Improving a Predicted Minibinder for a Biotin/Lipoyl-Binding Carrier Protein, One Trial at a Time

The target is a biotin/lipoyl-binding carrier protein from Actinomycetes; the sequence shown may be one domain of it.

Target sequence: MAEEVRAEIPANVLRIEVEVGQEVKAGQTLVLLESMKMEIPAVPEEPGRVARIAVAAGDVIQEGDLIAVLE

Starting binder sequence: GEAAALARIREAGLPEYVFDAIRKFGQQPDIDEEDTRLFARLVIKRLRKKNSPEEVERKFRAIVEGLLEITGSEEVARSLLETFDEVMAQ

In silico complex, binder last:
């Protein structure tokens, strides 16, 4: 089953750390976010391959917004 | 001390990146209420993914006790617990 990584809190997207097609491990940073005056990684719960990156650096995102899809 | 508090927080068994976020949050010089409430929501969501409601409460309270020791702020601790009550009532 594909995993959807979604924003858990409002945040700014600082940078994308991975590419479409890349294999990633559980807990590996996909996208670095900024919130609460801290840098917070957006990470998958399961290992997978990045199928889609739905955000870009500079984006402002809200809770529930899609960040990435893994297959 | 701070090291002992962090050790107790680490016992919650959260992924390393979540523990790092807790540590960084507790070390901030100006912790405001809005950030505290957002942080609580983040931690609770992470705890709920792999823990029963009873374990979530136990672990969250241990985190609050550790953060109280690190920050010295009863206000931060209160805001964390109020947010927990609000989130878990939903």
């Amino acid at each position: 089953m594909a995993e959807e990584v979604r924003a858990e809190i409002p945040a700014n997207v600082l940078r994308i750390e991975v590419e479409v097609g890349q294999e990633v491990k559980a807990g590996q940073t996909l996208v670095l976010l900024e919130s609460m005056k801290m840098e917070i990684p957006a990470v998958p719960e399961e290992p997978g391959r990045v199928a889609r990156i739905a955000v870009a650096a500079g984006d402002v995102i809200q809770e529930g917004d899609l960040i990435a899809v893994l297959e | 001390g701070e090291a002992a508090a962090l050790a107790r927080i680490r016992e919650a068994g959260l992924p390393e990146y979540v523990f790092d976020a807790i540590r960084k949050f507790g070390q901030q010089p100006d912790i405001d209420e809005e950030d505290t409430r957002l942080f609580a929501r983040l931690v609770i969501k992470r705890l709920r993914k792999k823990n029963s409601p009873e374990e979530v409460e136990r672990k969250f309270r241990a985190i609050v006790e550790g953060l109280l020791e690190i920050t010295g702020s009863e206000e931060v601790a209160r805001s964390l617990l109020e947010t927990f009550d609000e989130v878990m009532a939903q």

No laboratory measurement stands behind what follows: the structures and the effects on binding are all computed by models.

1. The template is always the best design so far, which at first is the starting binder. This trial combines F39R and K50Q, both in the binder's helix 3. Phe39 lies against the target's Met36 and Met38, while Lys50 only grazes the target's Glu45. Predicted binding is strongly reduced, and the template stays as it was. Neither new side chain is placed with confidence. A likely reason is that a charged arginine is a poor substitute for an aromatic ring beside two methionines, though the trial does not separate the two replacements.

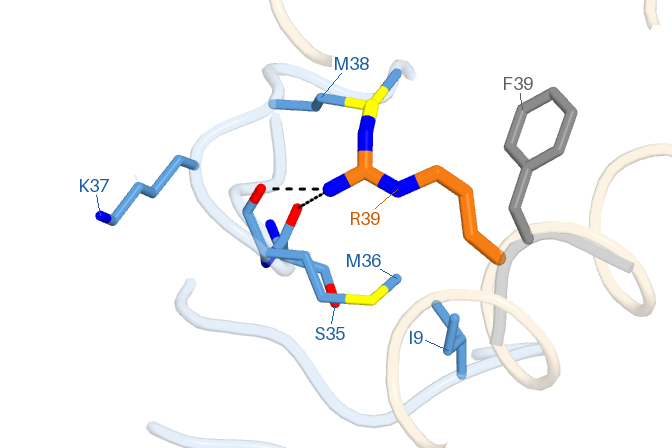
Close-up of F39R, with the old side chain in gray, the new one in orange and the target's residues, including Met36 and Met38, in blue. The close-ups each come from a single predicted structure, whose polar contacts are dashed; some don't hold up in repeat predictions, and the text doesn't count them.

2. The next trial pairs D35W with R46K, again in helix 3. Asp35 touches the target's Met36 and forms a salt bridge with its Lys37; Arg46 forms salt bridges with the target's Glu8 and Glu45. The pair is computed to be highly unfavorable, so the template is kept. Trp35 still contacts Met36 and hydrogen-bonds to its backbone, and Lys46 keeps only the bridge to Glu8. Contacts from the binder's Phe25, Gln28 and Asp32 also disappear. Losing the negative charge that faces Lys37 probably hurts, but the share of each replacement is unknown.

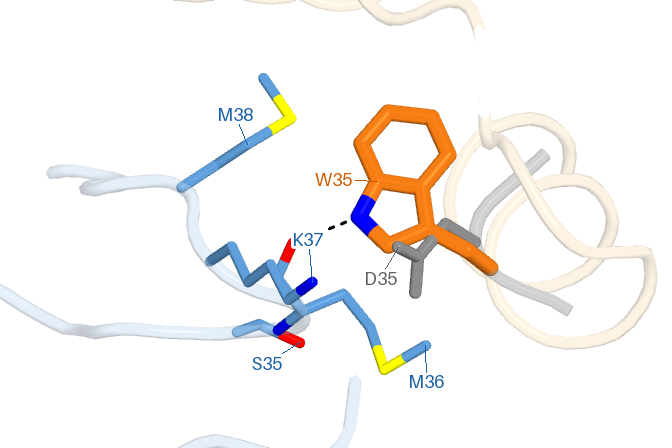
Close-up of D35W beside the target's Met36 and Lys37.

3. K24Y changes a helix 2 residue that makes only slight contact with the target's Met38. The variant is predicted to bind worse, and the template does not change. Tyr24 does rest more fully against Met38, but the binder's Gln28 loses its hydrogen bond to the backbone of the target's Met36. That loss may outweigh the added contact.

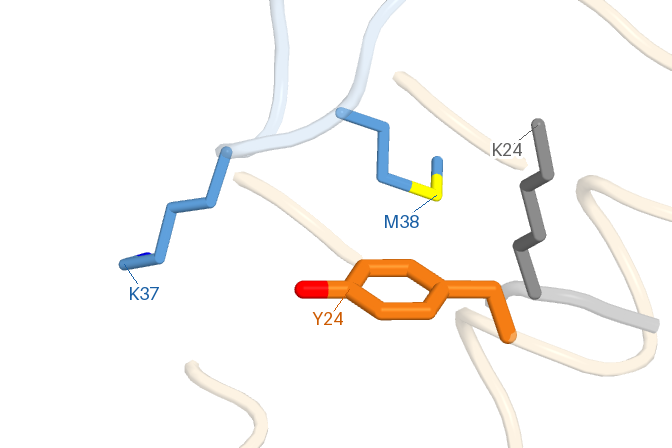
Close-up of K24Y near the target's Lys37 and Met38.

4. Two replacements come together here: K24E in helix 2 and L42F in helix 3. Lys24 barely reaches the target's Met38, whereas Leu42 sits against the target's Glu8, Ile9 and Ile40. With both in place, predicted binding is improved, and this design becomes the template. Glu24 now settles on Met38, Phe42 keeps all three of Leu42's contacts, and the binder's Leu38 gains contact with the target's Ile9 and Pro10. The larger nonpolar surface of phenylalanine may help, but the gain belongs to the pair.

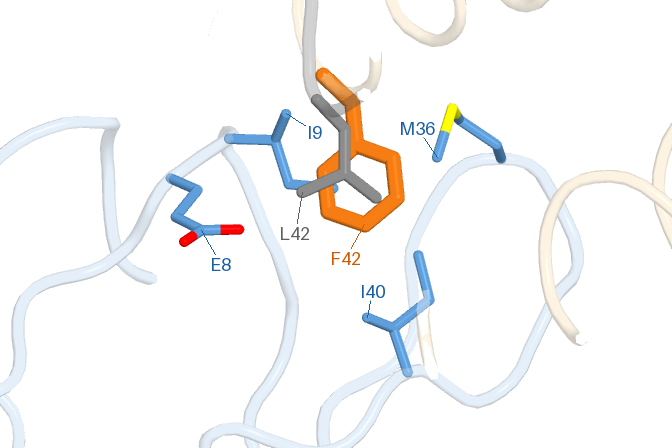
Close-up of L42F among the target's Glu8, Ile9, Met36 and Ile40.

5. L38Q tests the helix 3 leucine that touches the target's Ile9, Pro10 and Met36. Predicted binding is essentially unchanged, so the template stays. Gln38 keeps Pro10 and Met36 but not Ile9, and the binder's Arg41 loses its salt bridge with the target's Glu63. The contacts alone do not explain why these losses carry no predicted cost.

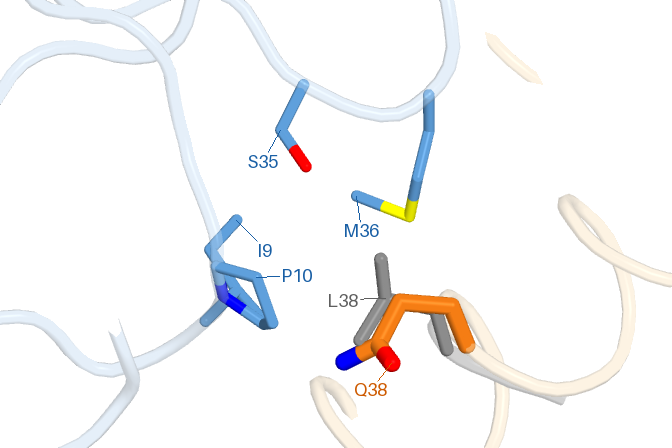
Close-up of L38Q near the target's Ile9, Pro10 and Met36.

6. L38H places histidine at the same position, in place of the leucine that contacts Ile9, Pro10 and Met36 of the target. This variant is expected to be a much weaker binder and is not carried forward. Its contact changes match those of glutamine: Ile9 is lost, as is the bridge from Arg41 to Glu63. The contacts therefore do not account for the difference, though a rigid ring may fit less well here than a flexible chain.

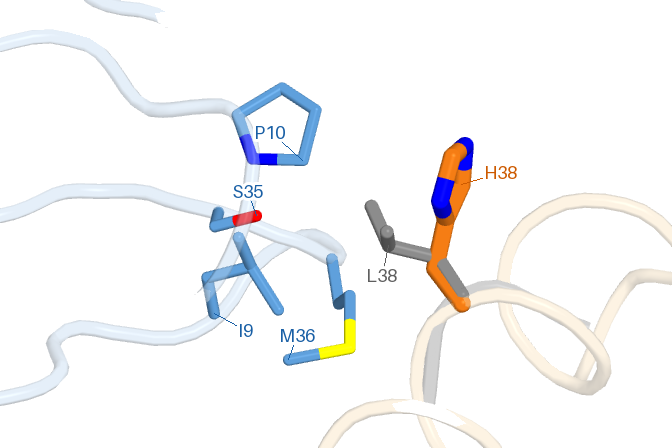
Close-up of L38H near the target's Ile9, Pro10 and Met36.

7. L38M swaps the same leucine for another flexible, nonpolar residue. The model sees no real change in binding, and the template remains. Met38 touches only the target's Met36, giving up Ile9 and Pro10, and the salt bridge from Arg41 to Glu63 is again missing. Similar nonpolar character may be what keeps this replacement tolerable.

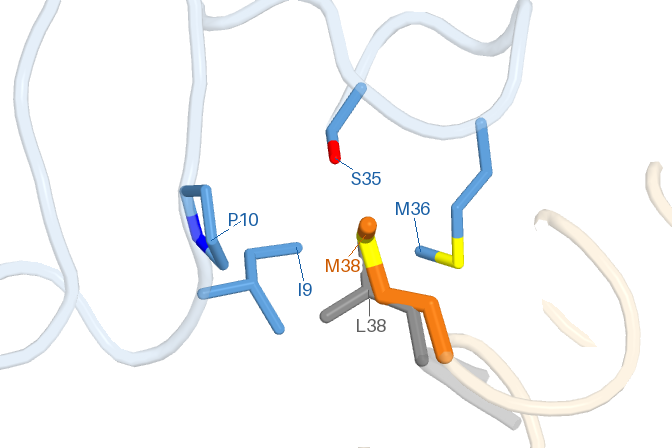
Close-up of L38M near the target's Ile9, Pro10 and Met36.

8. F25L in helix 2 and F42H in helix 3 are made together. Phe25 lies on the target's Met38, and Phe42 on the target's Glu8, Ile9 and Ile40. The double variant is computed to be strongly unfavorable; the template is retained. The model cannot settle either new side chain at the interface. Less aromatic surface at one position and more polarity at the other could both contribute, and the trial cannot divide the blame.

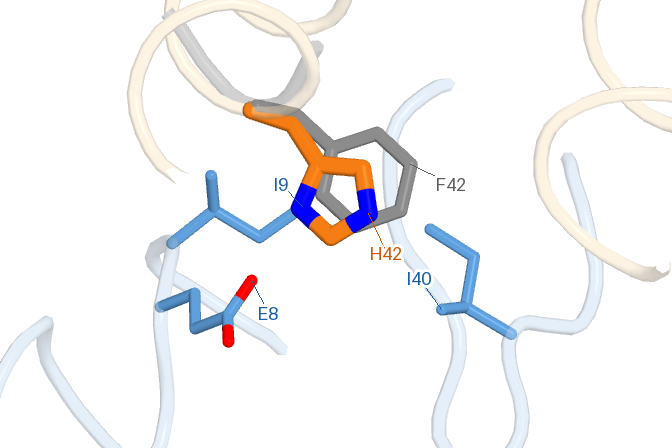
Close-up of F42H beside the target's Glu8, Ile9 and Ile40.

9. L38Y returns to the leucine that contacts the target's Ile9, Pro10 and Met36, this time with a large aromatic residue that carries a hydroxyl group. It is predicted to bind worse than the template, which stays in place. Tyr38 keeps Pro10 and Met36 but misses Ile9, and the binder's Tyr17 loses a hydrogen bond to the target's Glu8. As with histidine, a ring may be hard to accommodate at this position.

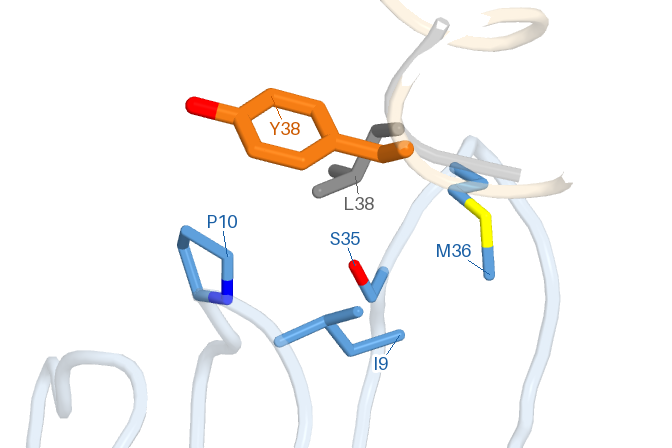
Close-up of L38Y near the target's Ile9, Pro10 and Met36.

10. F42D acts alone on the helix 3 phenylalanine that covers the target's Glu8, Ile9 and Ile40. Predicted binding falls sharply, and the template is unchanged. Asp42 has no reliable position in the model. The likely reason is plain: a small, negatively charged side chain cannot replace nonpolar contact with the isoleucines, and it also brings its charge close to that of Glu8.

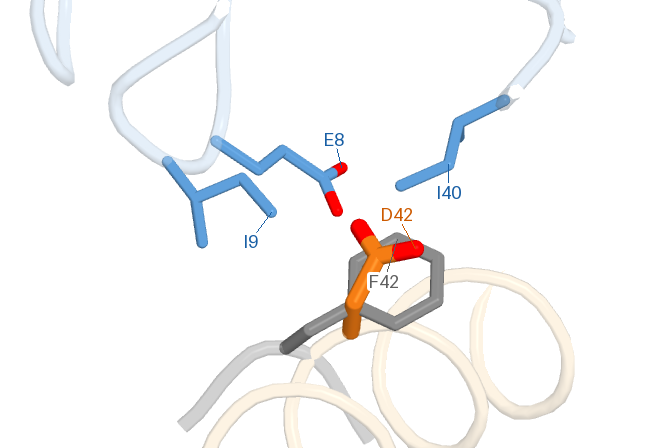
Close-up of F42D beside the target's Glu8, Ile9 and Ile40.

11. A21Q enlarges a small helix 2 residue that only brushes the target's Met38. The result is expected to be a weaker binder, so the template holds. Gln21 adds no more than faint contact with the target's Ile40 and Pro41. Meanwhile Tyr17 loses its hydrogen bond to Glu8, Phe42 its contact with Glu8, and Arg46 its bridge to Glu45. The extra bulk may disturb these better contacts.

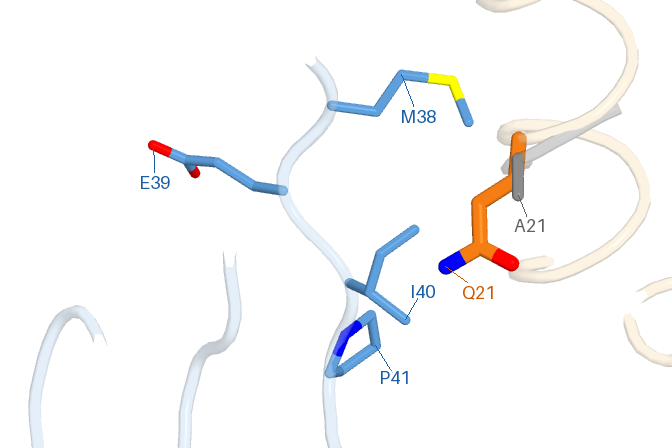
Close-up of A21Q near the target's Met38, Ile40 and Pro41.

12. R46Q removes the charge from the helix 3 arginine that forms salt bridges with the target's Glu8 and Glu45. The variant is predicted to bind better and becomes the new template. Gln46 makes a hydrogen bond to Glu8, while Tyr17 and Phe42 lose their contacts with that same glutamate. The contact list would not have suggested a gain. One possibility is that Arg46 was redundant, since the binder's Lys49 already pairs with both glutamates.

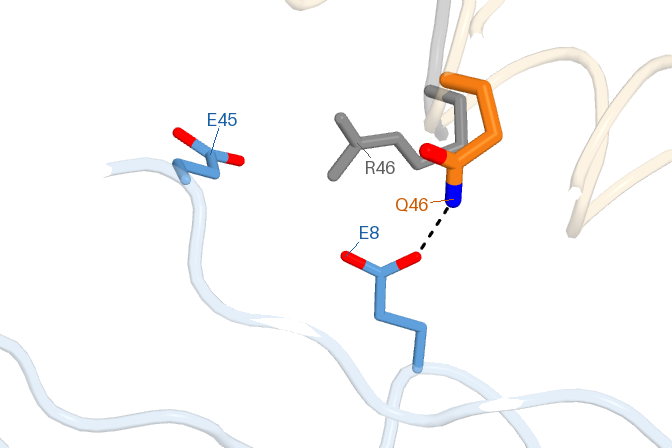
Close-up of R46Q near the target's Glu8 and Glu45.

13. Y17S in helix 2 is joined by L38T in helix 3. Tyr17 rests on the target's Pro41 and Val43; Leu38 touches Ile9, Pro10 and Met36. Together they are computed to be very unfavorable, and the template stays. Ser17 reaches only Pro41, Thr38 loses Pro10, and Arg41 no longer bridges to Glu63. Both new side chains are smaller, so lost nonpolar surface is a reasonable explanation for the pair.

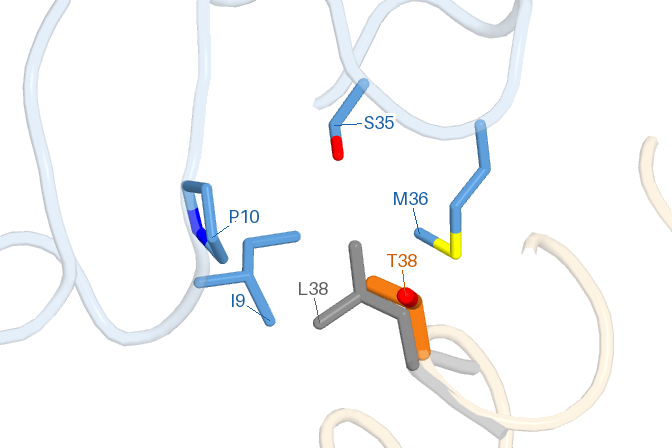
Close-up of L38T near the target's Ile9, Pro10 and Met36.

14. L38F puts a purely nonpolar ring where leucine contacts the target's Ile9, Pro10 and Met36. Predicted binding is greatly reduced, leaving the template as it was. Phe38 retains Pro10 and Met36 and loses only Ile9, too small a change to explain the size of the drop. Still, histidine and tyrosine also fare poorly here, which points to the ring itself rather than to polarity.

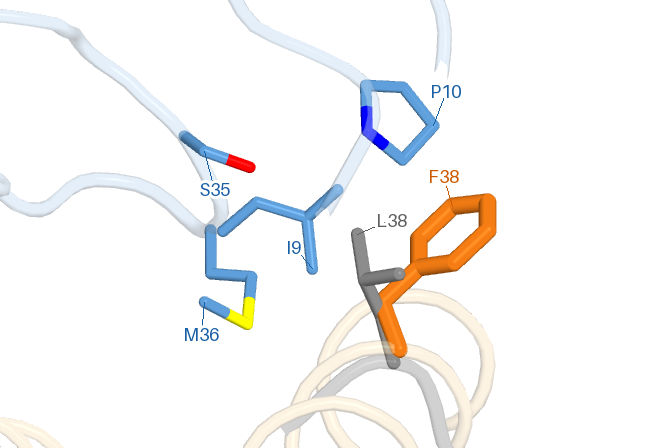
Close-up of L38F near the target's Ile9, Pro10 and Met36.

15. D32E, in a loop, accompanies R41Q in helix 3. Asp32 forms a salt bridge with the target's Lys37, and Arg41 one with the target's Glu63. Predicted binding is unchanged, and the template is kept. Glu32 preserves its bridge, as expected from an equal charge, while Gln41 has no lasting contact with the target. The bridge to Glu63 may therefore contribute little.

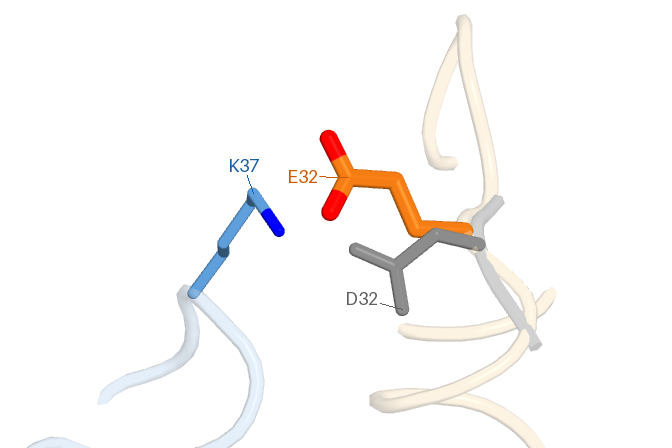
Close-up of D32E beside the target's Lys37.

16. Q46N shortens the helix 3 side chain that hydrogen-bonds to the target's Glu8. This is computed to be favorable, and the design becomes the template. Asn46 itself only skims Glu8, but Tyr17 regains its hydrogen bond to Glu8 and Phe42 its contact there. The binder's Lys45, in turn, loses a hydrogen bond to the backbone of Glu8. A smaller side chain may leave more room for Tyr17 and Phe42.

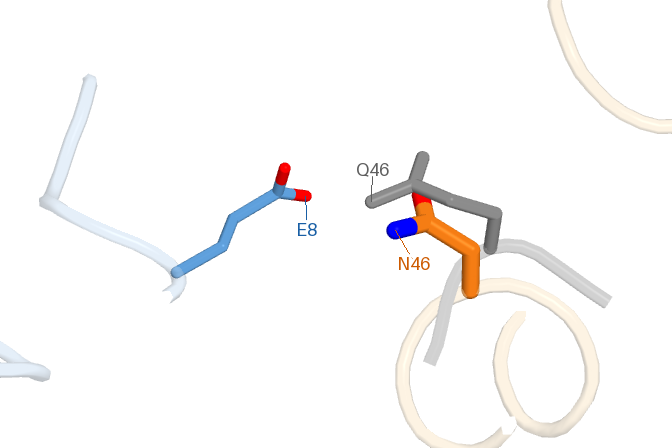
Close-up of Q46N near the target's Glu8.

17. E24T replaces the helix 2 glutamate that lies on the target's Met38. The two designs are predicted to bind about equally well, so the template keeps Glu24. Thr24 makes the same contact with Met38, which suggests that a negative charge is not essential at this position.

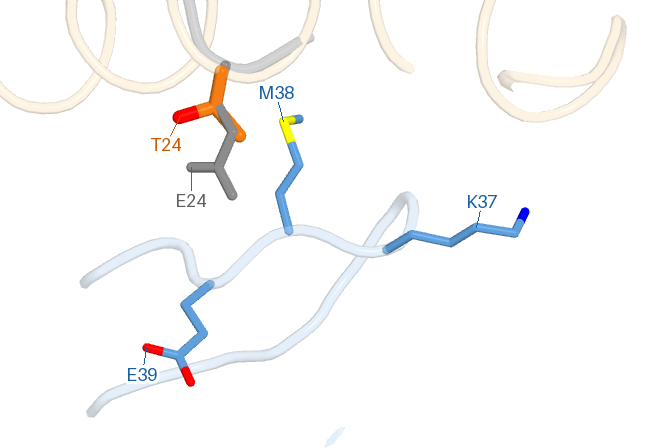
Close-up of E24T near the target's Lys37, Met38 and Glu39.

18. A21M in helix 2 is combined with D35F in helix 3. Ala21 grazes the target's Met38; Asp35 contacts Met36 and forms a salt bridge with Lys37. The pair is expected to be a far weaker binder, and the template is not replaced. Neither new residue is modelled with confidence. Loss of the charge facing Lys37 is a likely factor, but added bulk at position 21 may matter too.

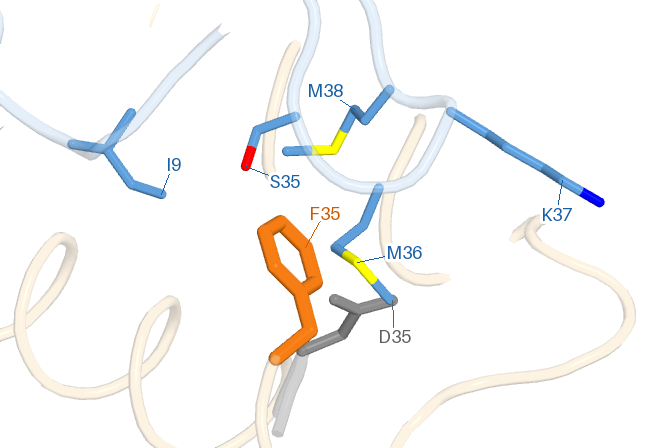
Close-up of D35F near the target's Met36 and Lys37.

19. F42Y and K49R both fall in helix 3. Phe42 touches the target's Glu8, Ile9 and Met36, and Lys49 forms salt bridges with Glu8 and Glu45. Predicted binding is reduced, and the template stands. Arg49 keeps both bridges. Tyr42 contacts Ile9, Met36 and Ile40 but not Glu8, and Tyr17 loses its hydrogen bond to Glu8. The added hydroxyl may suit this largely nonpolar spot poorly, though K49R cannot be excluded as a cause.

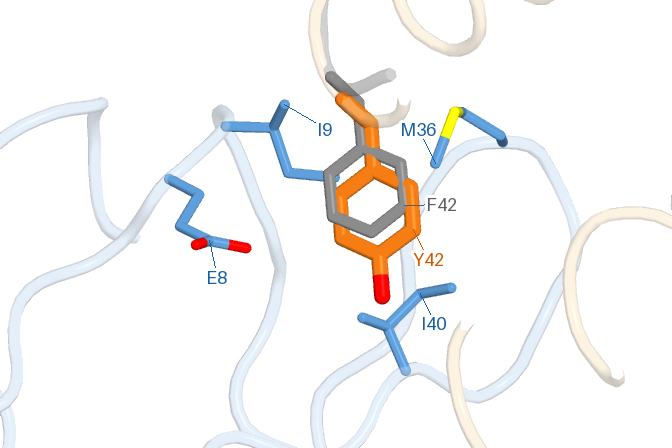
Close-up of F42Y among the target's Glu8, Ile9, Met36 and Ile40.

The best design overall is the one from trial 16. It differs from the starting binder by K24E, L42F and R46N, and is predicted to bind far better.

Final binder sequence: GEAAALARIREAGLPEYVFDAIREFGQQPDIDEEDTRLFARFVIKNLRKKNSPEEVERKFRAIVEGLLEITGSEEVARSLLETFDEVMAQ

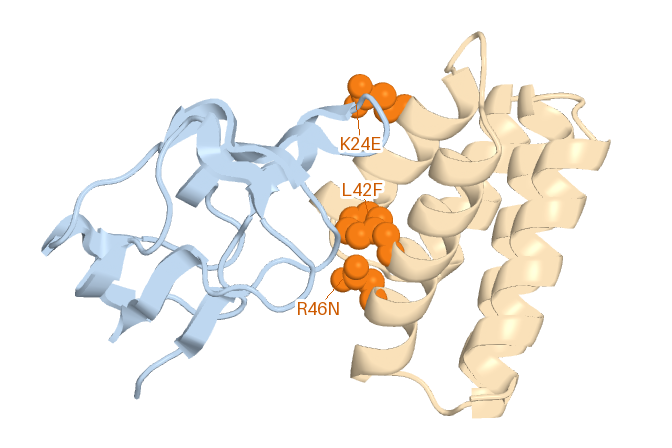
The whole final complex, with the target in pale blue, the binder in pale orange and the side chains that differ from the start as orange spheres.

What does this target want from a binder? The predictions favor a nonpolar core edged with charges. At the core, the binder's Phe25, Phe39 and Phe42 cover the target's Met36, Met38 and Ile9. Position 42 is the best tested: aspartate alone is strongly disfavored there, and histidine and tyrosine do poorly in combined trials. Keeping aromatic residues at 25 and 39 also looks wise, although each was changed only alongside another residue.

Position 38 favors a flexible, medium-sized side chain. Leucine, methionine and glutamine are predicted to be about equal, while phenylalanine, tyrosine and histidine are all worse. Position 21 seems best left small, and position 24 accepts glutamate or threonine but not tyrosine. Tyr17 is worth keeping for its contacts with Pro41, Val43 and Glu8, though its only replacement came paired with another.

Around the core, charge should complement the target. Acidic residues at 32 and 35 face Lys37, and both trials that put a large aromatic residue at 35 fared badly, each with a second replacement present. Lys45 and Lys49 face the target's glutamates. More charge is not always better, however: at position 46, glutamine is predicted to beat arginine, and asparagine to beat glutamine, while the salt bridge from Arg41 appears dispensable. A sound habit is to protect the nonpolar core first, match the charges around it, and not assume that every additional contact strengthens predicted binding.